# Sequence variants of a minibinder against a Sphingomonas DUF6894 protein

The target was the DUF6894 domain-containing protein from Sphingomonas.

Target sequence: MGAAHNRDDPDQARERRTCAFDYRFMRLYLLALFDQSGRIVDHRRLQAASVSLALAHANRRLCSLLKRAGRSRIDPRGRMDVLDENGMPVARVHCRDVLHSMS

Starting binder sequence: SDKEEEKRLKAEAKRTARLILESDDEEKIKALARRLNALMKEYMDVPVDSDDPDDEKALRFEGIVEGALESGGDLEEFALTEEGREFLEELVSL

A model of the two together, with the target as the first chain:
Amino acid sequence: MGAAHNRDDPDQARERRTCAFDYRFMRLYLLALFDQSGRIVDHRRLQAASVSLALAHANRRLCSLLKRAGRSRIDPRGRMDVLDENGMPVARVHCRDVLHSMS
Amino acid sequence: SDKEEEKRLKAEAKRTARLILESDDEEKIKALARRLNALMKEYMDVPVDSDDPDDEKALRFEGIVEGALESGGDLEEFALTEEGREFLEELVSL
């Protein structure tokens, strides 16, 4: 019979989130932008502390690219994949979803 | 151009971080921290082309800025802490 030790303390978790993230332990990710044909049209490295932060970065970047699309020929039917340091896809952002969220 | 805007915003953010580090006035630090937070948000909104694969400083600068913005923390209070000052020194160095 094992009792589960519940260590989640919402006040301490909130305090930790407001003070810092551990920027010294960021991992490398690759953002790969694909057009509707599945061809890679651009890629970019980024550092982030987690997949969730990498996805937030990807979403922010894609939103910015779409807002300034006159310079970049971003295929609105394309997508941006987040790849981890081993090249494995761990998240995806579709351009059409970002466009709908912007309207 | 987007490259020129990104470069300007990065330079302004670094200058603001340096001013925070040089200040002993809590109210001035808080005002500068509000400005730094706004500059970091503007910086992350500039979509630059594929980066130079060898520019590790730019990669790290962008990464720690994004992490700080997504943490949801109050930069005004953070800038008064030892951890906040280490963060600011890192920004200035990149």
């Amino acid at each position: 019979m094992g009792a589960a030790h519940n260590r989640d303390d919402p006040d301490q978790a909130r305090e930790r989130r407001t003070c810092a993230f551990d920027y010294r332990f960021m991992r490398l990710y690759l953002l790969a932008l694909f057009d509707q044909s599945g061809r890679i049209v651009d890629h970019r490295r980024l550092q982030a502390a987690s997949v969730s932060l990498a996805l937030a970065h990807a979403n922010r970047r894609l939103c910015s690219l779409l807002k300034r699309a006159g310079r970049s020929r971003i295929d609105p039917r394309g997508r941006m994949d987040v790849l981890d340091e081993n090249g494995m896809p761990v998240a995806r952002v579709h351009c059409r979803d970002v466009l709908h969220s912007m309207s | 151009s987007d490259k020129e805007e990104e470069k300007r915003l990065k330079a302004e953010a670094k200058r603001t971080a340096r001013l925070i580090l040089e200040s002993d006035d809590e109210e001035k630090i808080k005002a500068l921290a509000r400005r730094l937070n706004a500059l970091m948000k503007e910086y992350m909104d500039v979509p630059v082309d594929s980066d130079d694969p060898d520019d590790e400083k730019a990669l790290r600068f962008e990464g720690i800025v994004e992490g700080a913005l997504e943490s949801g923390g109050d930069l005004e209070e953070f800038a008064l802490t030892e951890e906040g000052r280490e963060f600011l020194e890192e920004l200035v160095s990149l």

None of these binders was made or assayed, and all structures and outcomes are computed predictions.

## Helix 3 and the segment leading into it

The first variant, R60T, changed an arginine on binder helix 3 that only grazed target Y23, R24, M26 and Q47. It ranked lower than the starting design, which remained the parent sequence. The variant could not be placed reliably on the target. Such light contacts did not fully explain the loss, although a short, β-branched threonine may have both lacked the reach of arginine and suited the helix less well.

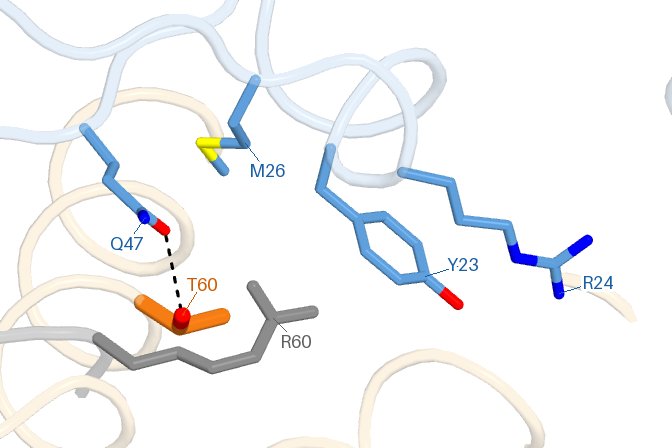
Binder R60T beside target Y23, R24, M26 and Q47, with the old side chain in gray, the new one in orange and target residues in blue. Here and below, any dashes link polar atoms that lie close in one sampled model; the text goes by what most predictions agree on, which may be fewer bonds.

V48I+E56R altered two binder residues that engaged target arginines: V48, in the loop before helix 3, hydrogen-bonded through its backbone to R61, and E56, on helix 3, formed a salt bridge with R45. The pair was predicted to be harmful and was dropped. No dependable binding geometry emerged. Placing a positive charge opposite target R45 was the likelier cause, but neither change was examined alone.

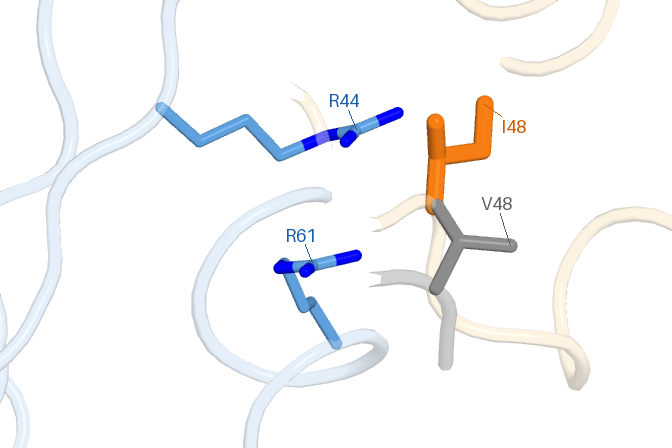
Binder V48I near target R44 and R61, with the variant laid onto the parent's pose.

D45L replaced an aspartate on binder helix 2 whose backbone hydrogen-bonded to target S64. This variant ranked worse than the parent sequence, and its position on the target was uncertain. A backbone bond does not require aspartate, so that contact alone did not account for the result. An acidic side chain may simply have suited this arginine-rich surface better than leucine.

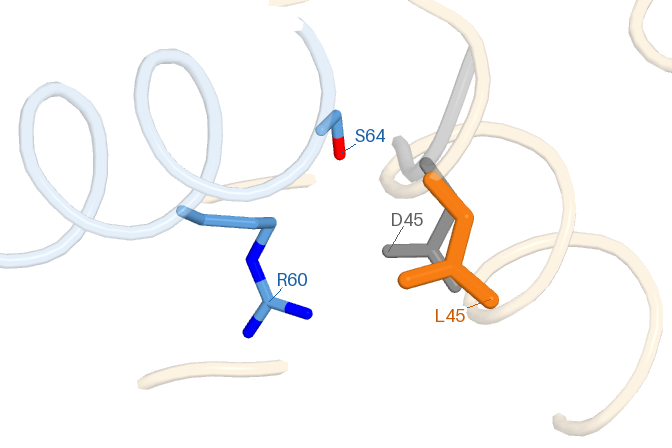
Binder D45L near target R60 and S64, with the variant superimposed on the parent's pose.

## The middle of helix 3

I64M changed a binder residue that rested against target Y23 and M26. The modelled interaction got stronger, and the variant became the parent sequence. M64 kept the contact with Y23, while binder R60 now lay against target M26. Binder E62 lost its hydrogen bond to target H57, and binder E90 lost contact with Y23. Flexible, unbranched methionine may have fitted more easily beside the tyrosine ring while leaving room for binder R60.

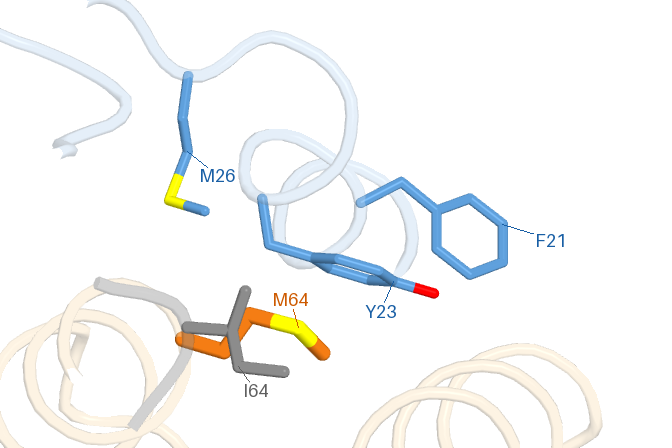
Binder I64M with target F21, Y23 and M26.

In L59Q+G63N, polar amides replaced binder L59, which packed against target R45 and Q47, and binder G63, which made only glancing contact with target M26 and Q47. The variant ranked far lower and was discarded. It yielded no trustworthy model of the complex. Glutamine may have weakened nonpolar packing, or asparagine may have crowded a space that only glycine fitted; the two effects could not be separated.

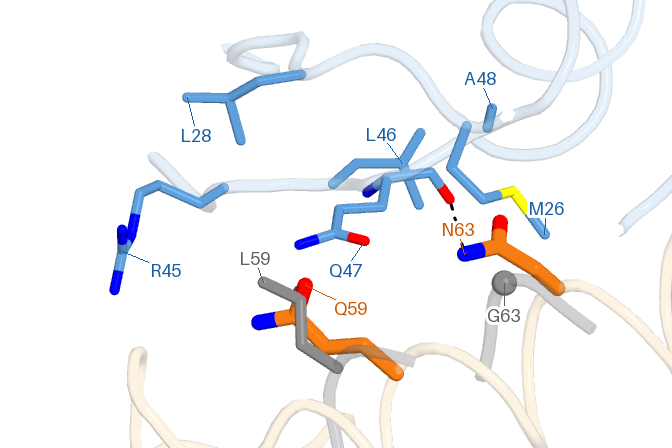
Binder L59Q+G63N with target M26, L28, R45, L46, Q47 and A48.

## Helix 1, the loop and position 64

E6R+D54E combined a change on binder helix 1, where E6 had no persistent target contact, with one in the loop, where D54 brushed target R45. Together they were predicted to be helpful, and both were carried forward. E54 formed a salt bridge with target R44, whereas R6 brought a like charge close to that residue.

Elsewhere, binder D45 gained a salt bridge with target R60, and binder V48 and E90 packed against target R44 and Y23, respectively. Binder M44 lost contact with target H57, and binder P53 lost its backbone hydrogen bond to target R45. The longer reach of glutamate offered a plausible explanation, but the gain could be assigned only to the pair.

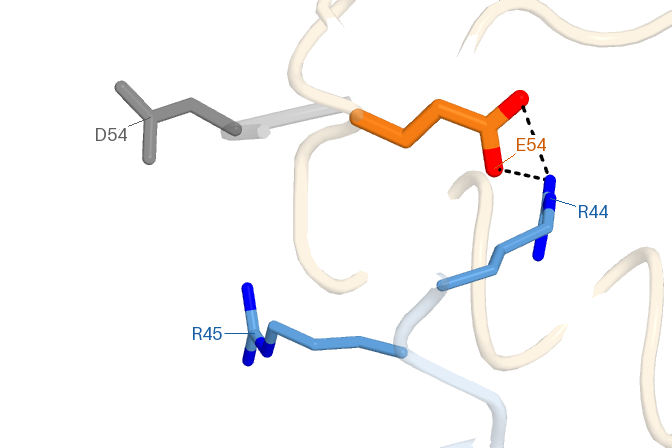
Binder D54E with target R44 and R45.

M64F put an aromatic ring in place of the binder methionine that lay against target Y23. It ranked worse, so methionine stayed. F64 contacted both Y23 and M26 of the target, but binder R60 no longer packed against M26, nor binder E90 against Y23. The salt bridge from binder D45 to target R60 also disappeared. The rigid ring appeared to make its own contacts at the expense of others.

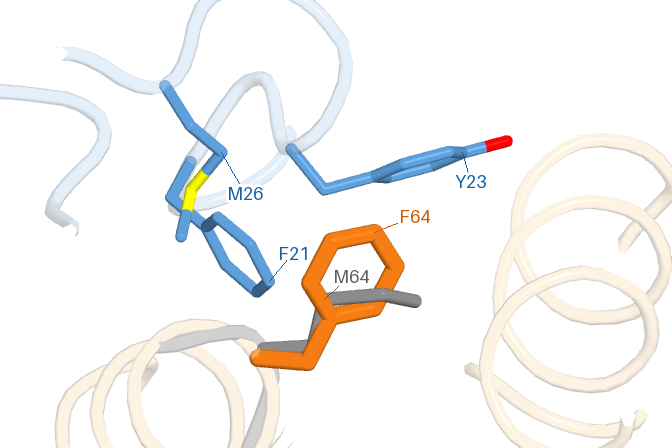
Binder M64F with target F21, Y23 and M26.

E54R reversed the charge of the binder loop residue that paired with target R44. The modelled interaction became much weaker, and E54 was retained. R54 only skimmed target R45, and the bridge to R44 was gone. Also lost were the bridge from binder D45 to target R60 and a backbone hydrogen bond from binder F87 to target Y23. New contacts of binder M44, L59 and D74 with target H57, L46 and R17, respectively, did not compensate. Repulsion from target R44 and R45 probably shifted the binder.

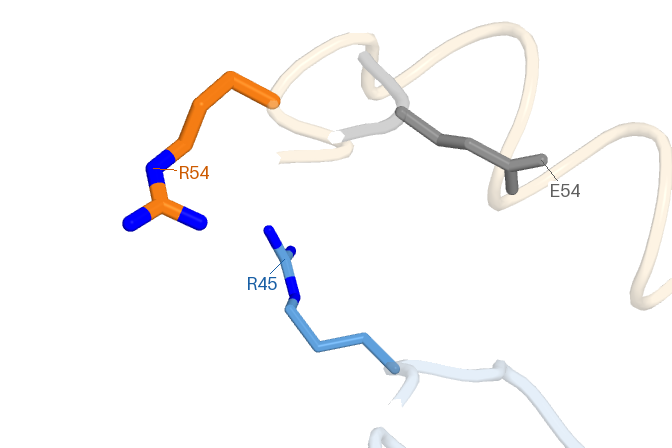
Binder E54R near target R45, with the old binder laid onto the new pose.

## Along the target-facing side of helix 3

L59F enlarged the binder leucine that sat against target R45 and Q47. The variant ranked far worse than the parent sequence. F59 touched the same two residues, so the contacts did not explain the drop. The site may have required the size and shape of leucine, with hydrophobicity alone being insufficient.

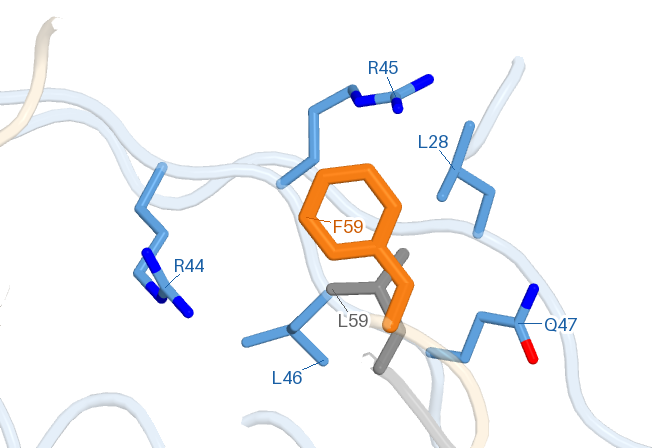
Binder L59F with target L28, R44, R45, L46 and Q47.

E62W replaced a binder glutamate that formed a salt bridge with target R44 and leaned on target H57. It was predicted to be very harmful and was not kept. No reliable bound arrangement was obtained. Tryptophan could not supply the charge pairing, and its large ring was probably hard to accommodate between these two target residues.

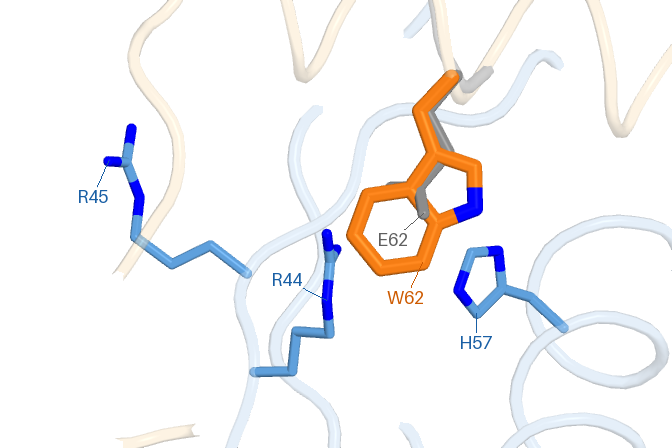
Binder E62W near target R44, R45 and H57, with the variant overlaid on the parent's pose.

A68V added bulk to a binder alanine in marginal contact with target F21. The change was predicted to be harmless, ranking about level with the parent sequence, which kept alanine. V68 likewise made only slight contact with F21, suggesting that this position was peripheral enough to accept a small increase in size without benefiting from it.

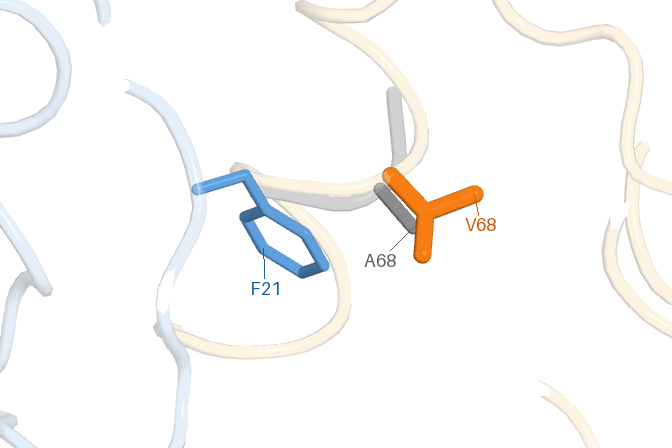
Binder A68V with target F21.

L59H+M64E made two nonpolar binder positions polar: L59, which contacted target R45 and Q47, and M64, which contacted target Y23. This combination ranked far lower, and neither change was adopted. The binder's placement could not be established. Loss of nonpolar packing at either site, or both, could have been responsible.

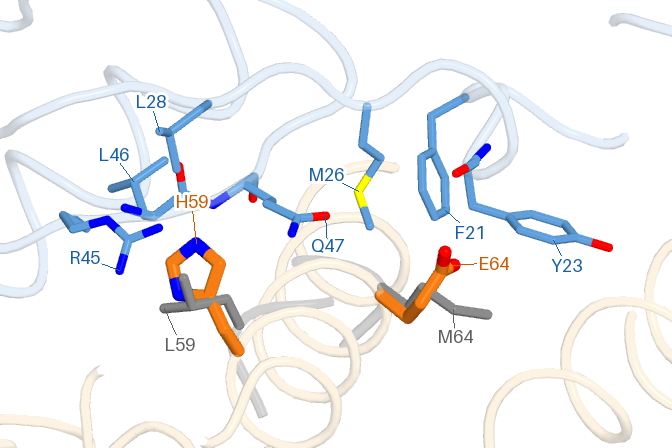
Binder L59H+M64E, laid onto the parent's pose, with target F21, Y23, M26, L28, R45, L46 and Q47.

R60G removed the side chain of binder R60, which in this parent sequence hydrogen-bonded to the backbone of target Y23 and lay against target M26. The modelled interaction weakened sharply, so arginine remained. G60 was left with faint contacts to target M26 and Q47. Together with R60T, this suggested that the position needed a long side chain able both to pack and to donate a hydrogen bond. Glycine may also have loosened the helix.

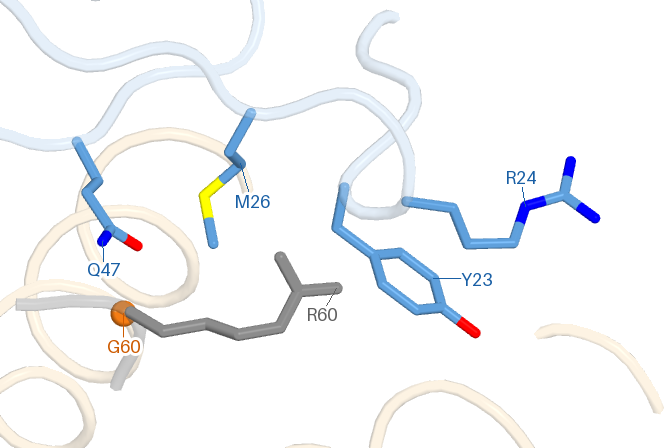
Binder R60G with target Y23, R24, M26 and Q47.

M64E, now on its own, introduced a charge where the binder methionine met target Y23. It ranked far worse and was set aside, with no well-defined complex predicted. A carboxylate was probably costly to bury beside the target's aromatic and nonpolar side chains. This change alone was enough for a large loss, which left the contribution of L59H in the earlier pair unknown.

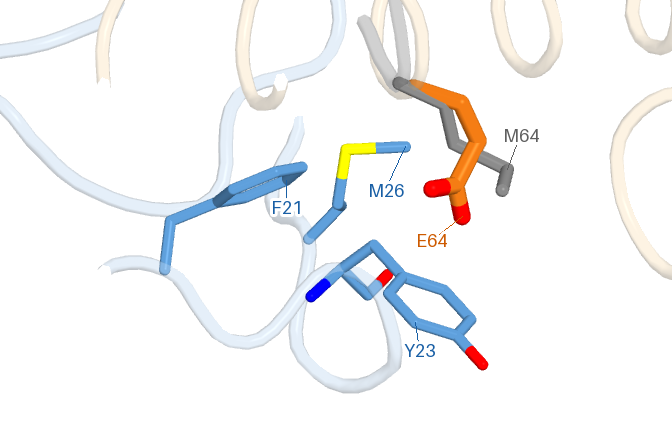
Binder M64E near target F21, Y23 and M26, with the variant superimposed on the parent's pose.

## Position 66 and the facing target helix

E66F exchanged a glutamate on binder helix 3 that touched target H57 and formed a salt bridge with target R60. The variant ranked higher and became the parent sequence. F66 packed across target A56, H57 and R60. Binder M44 switched from packing against target R60 to a backbone hydrogen bond with it, and binder E70 lost its salt bridge to that arginine. Covering the alanine, the histidine ring and the aliphatic part of the arginine apparently outweighed the lost charge pairs, which often contribute little when exposed to water.

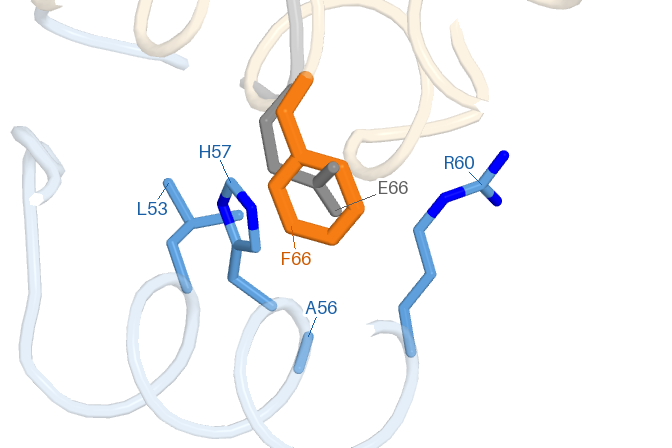
Binder E66F with target L53, A56, H57 and R60.

F66V substituted a smaller hydrophobic residue for the binder ring spanning target A56, H57 and R60. The change was predicted to be harmful, and F66 was kept. V66 reached only H57. Binder M44 and D45 lost their bonds to target R60, and binder S50 lost its hydrogen bond to the backbone of target H43. Binder D45, E56 and L69 gained contacts with target K67, Q47 and R60, respectively, without making up the difference. Valine was probably too small to cover this patch.

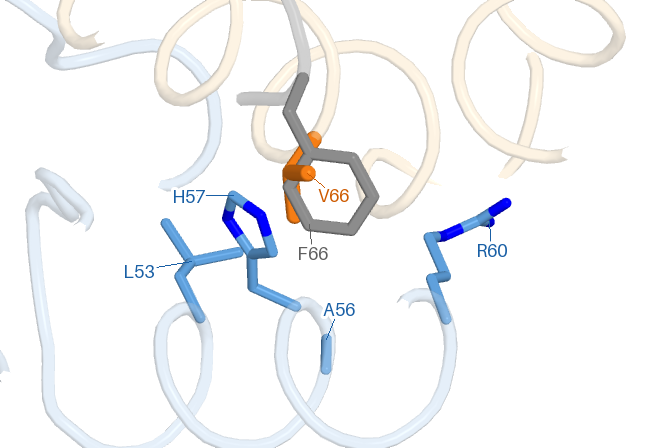
Binder F66V with target L53, A56, H57 and R60.

## The interface as a whole

The best design carried E6R+D54E+I64M+E66F. It ranked far better than the starting design, and its interface was predicted with confidence.

Final binder sequence: SDKEERKRLKAEAKRTARLILESDDEEKIKALARRLNALMKEYMDVPVDSDDPEDEKALRFEGMVFGALESGGDLEEFALTEEGREFLEELVSL

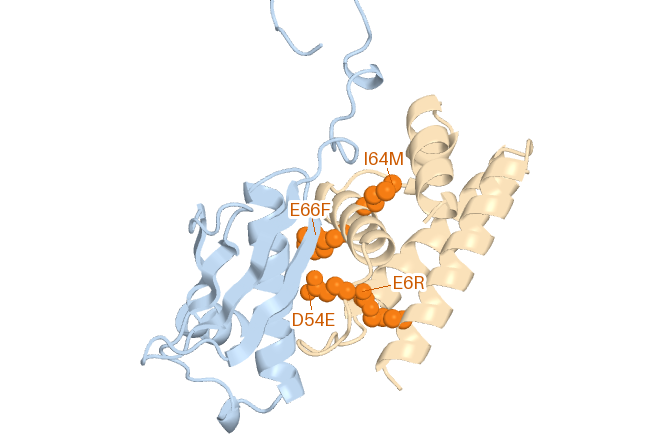
The final complex, with the target in pale blue, the binder in pale orange and the side chains that differ from the start as orange spheres.

The predictions favored a binder whose helix 3 presented nonpolar side chains of the right shape: leucine at 59 against target R45 and Q47, methionine at 64 against target Y23, and phenylalanine at 66 across target A56, H57 and R60. They also favored arginine at binder position 60, reaching target M26 and the backbone of Y23.

Acidic residues were preferred around this core. In the final model, binder D45 paired with target R60, binder E62 with target R44, and binder E54 and E56 with target R45, E54 having moved from its earlier partner, R44. On binder helix 5, E86, F87 and E90 added contacts in the target loop containing F21, Y23 and R24, although these positions were never varied.

The predictions disfavored a positive charge at binder position 54, hydrophobic replacements for the acids at 45 and 62, phenylalanine at 59 or 64, glutamate at 64, and small side chains at 60 or 66. Of the acids exchanged for a hydrophobic residue, only the one at 66 gave a predicted gain, where an aromatic ring could lie along the target helix.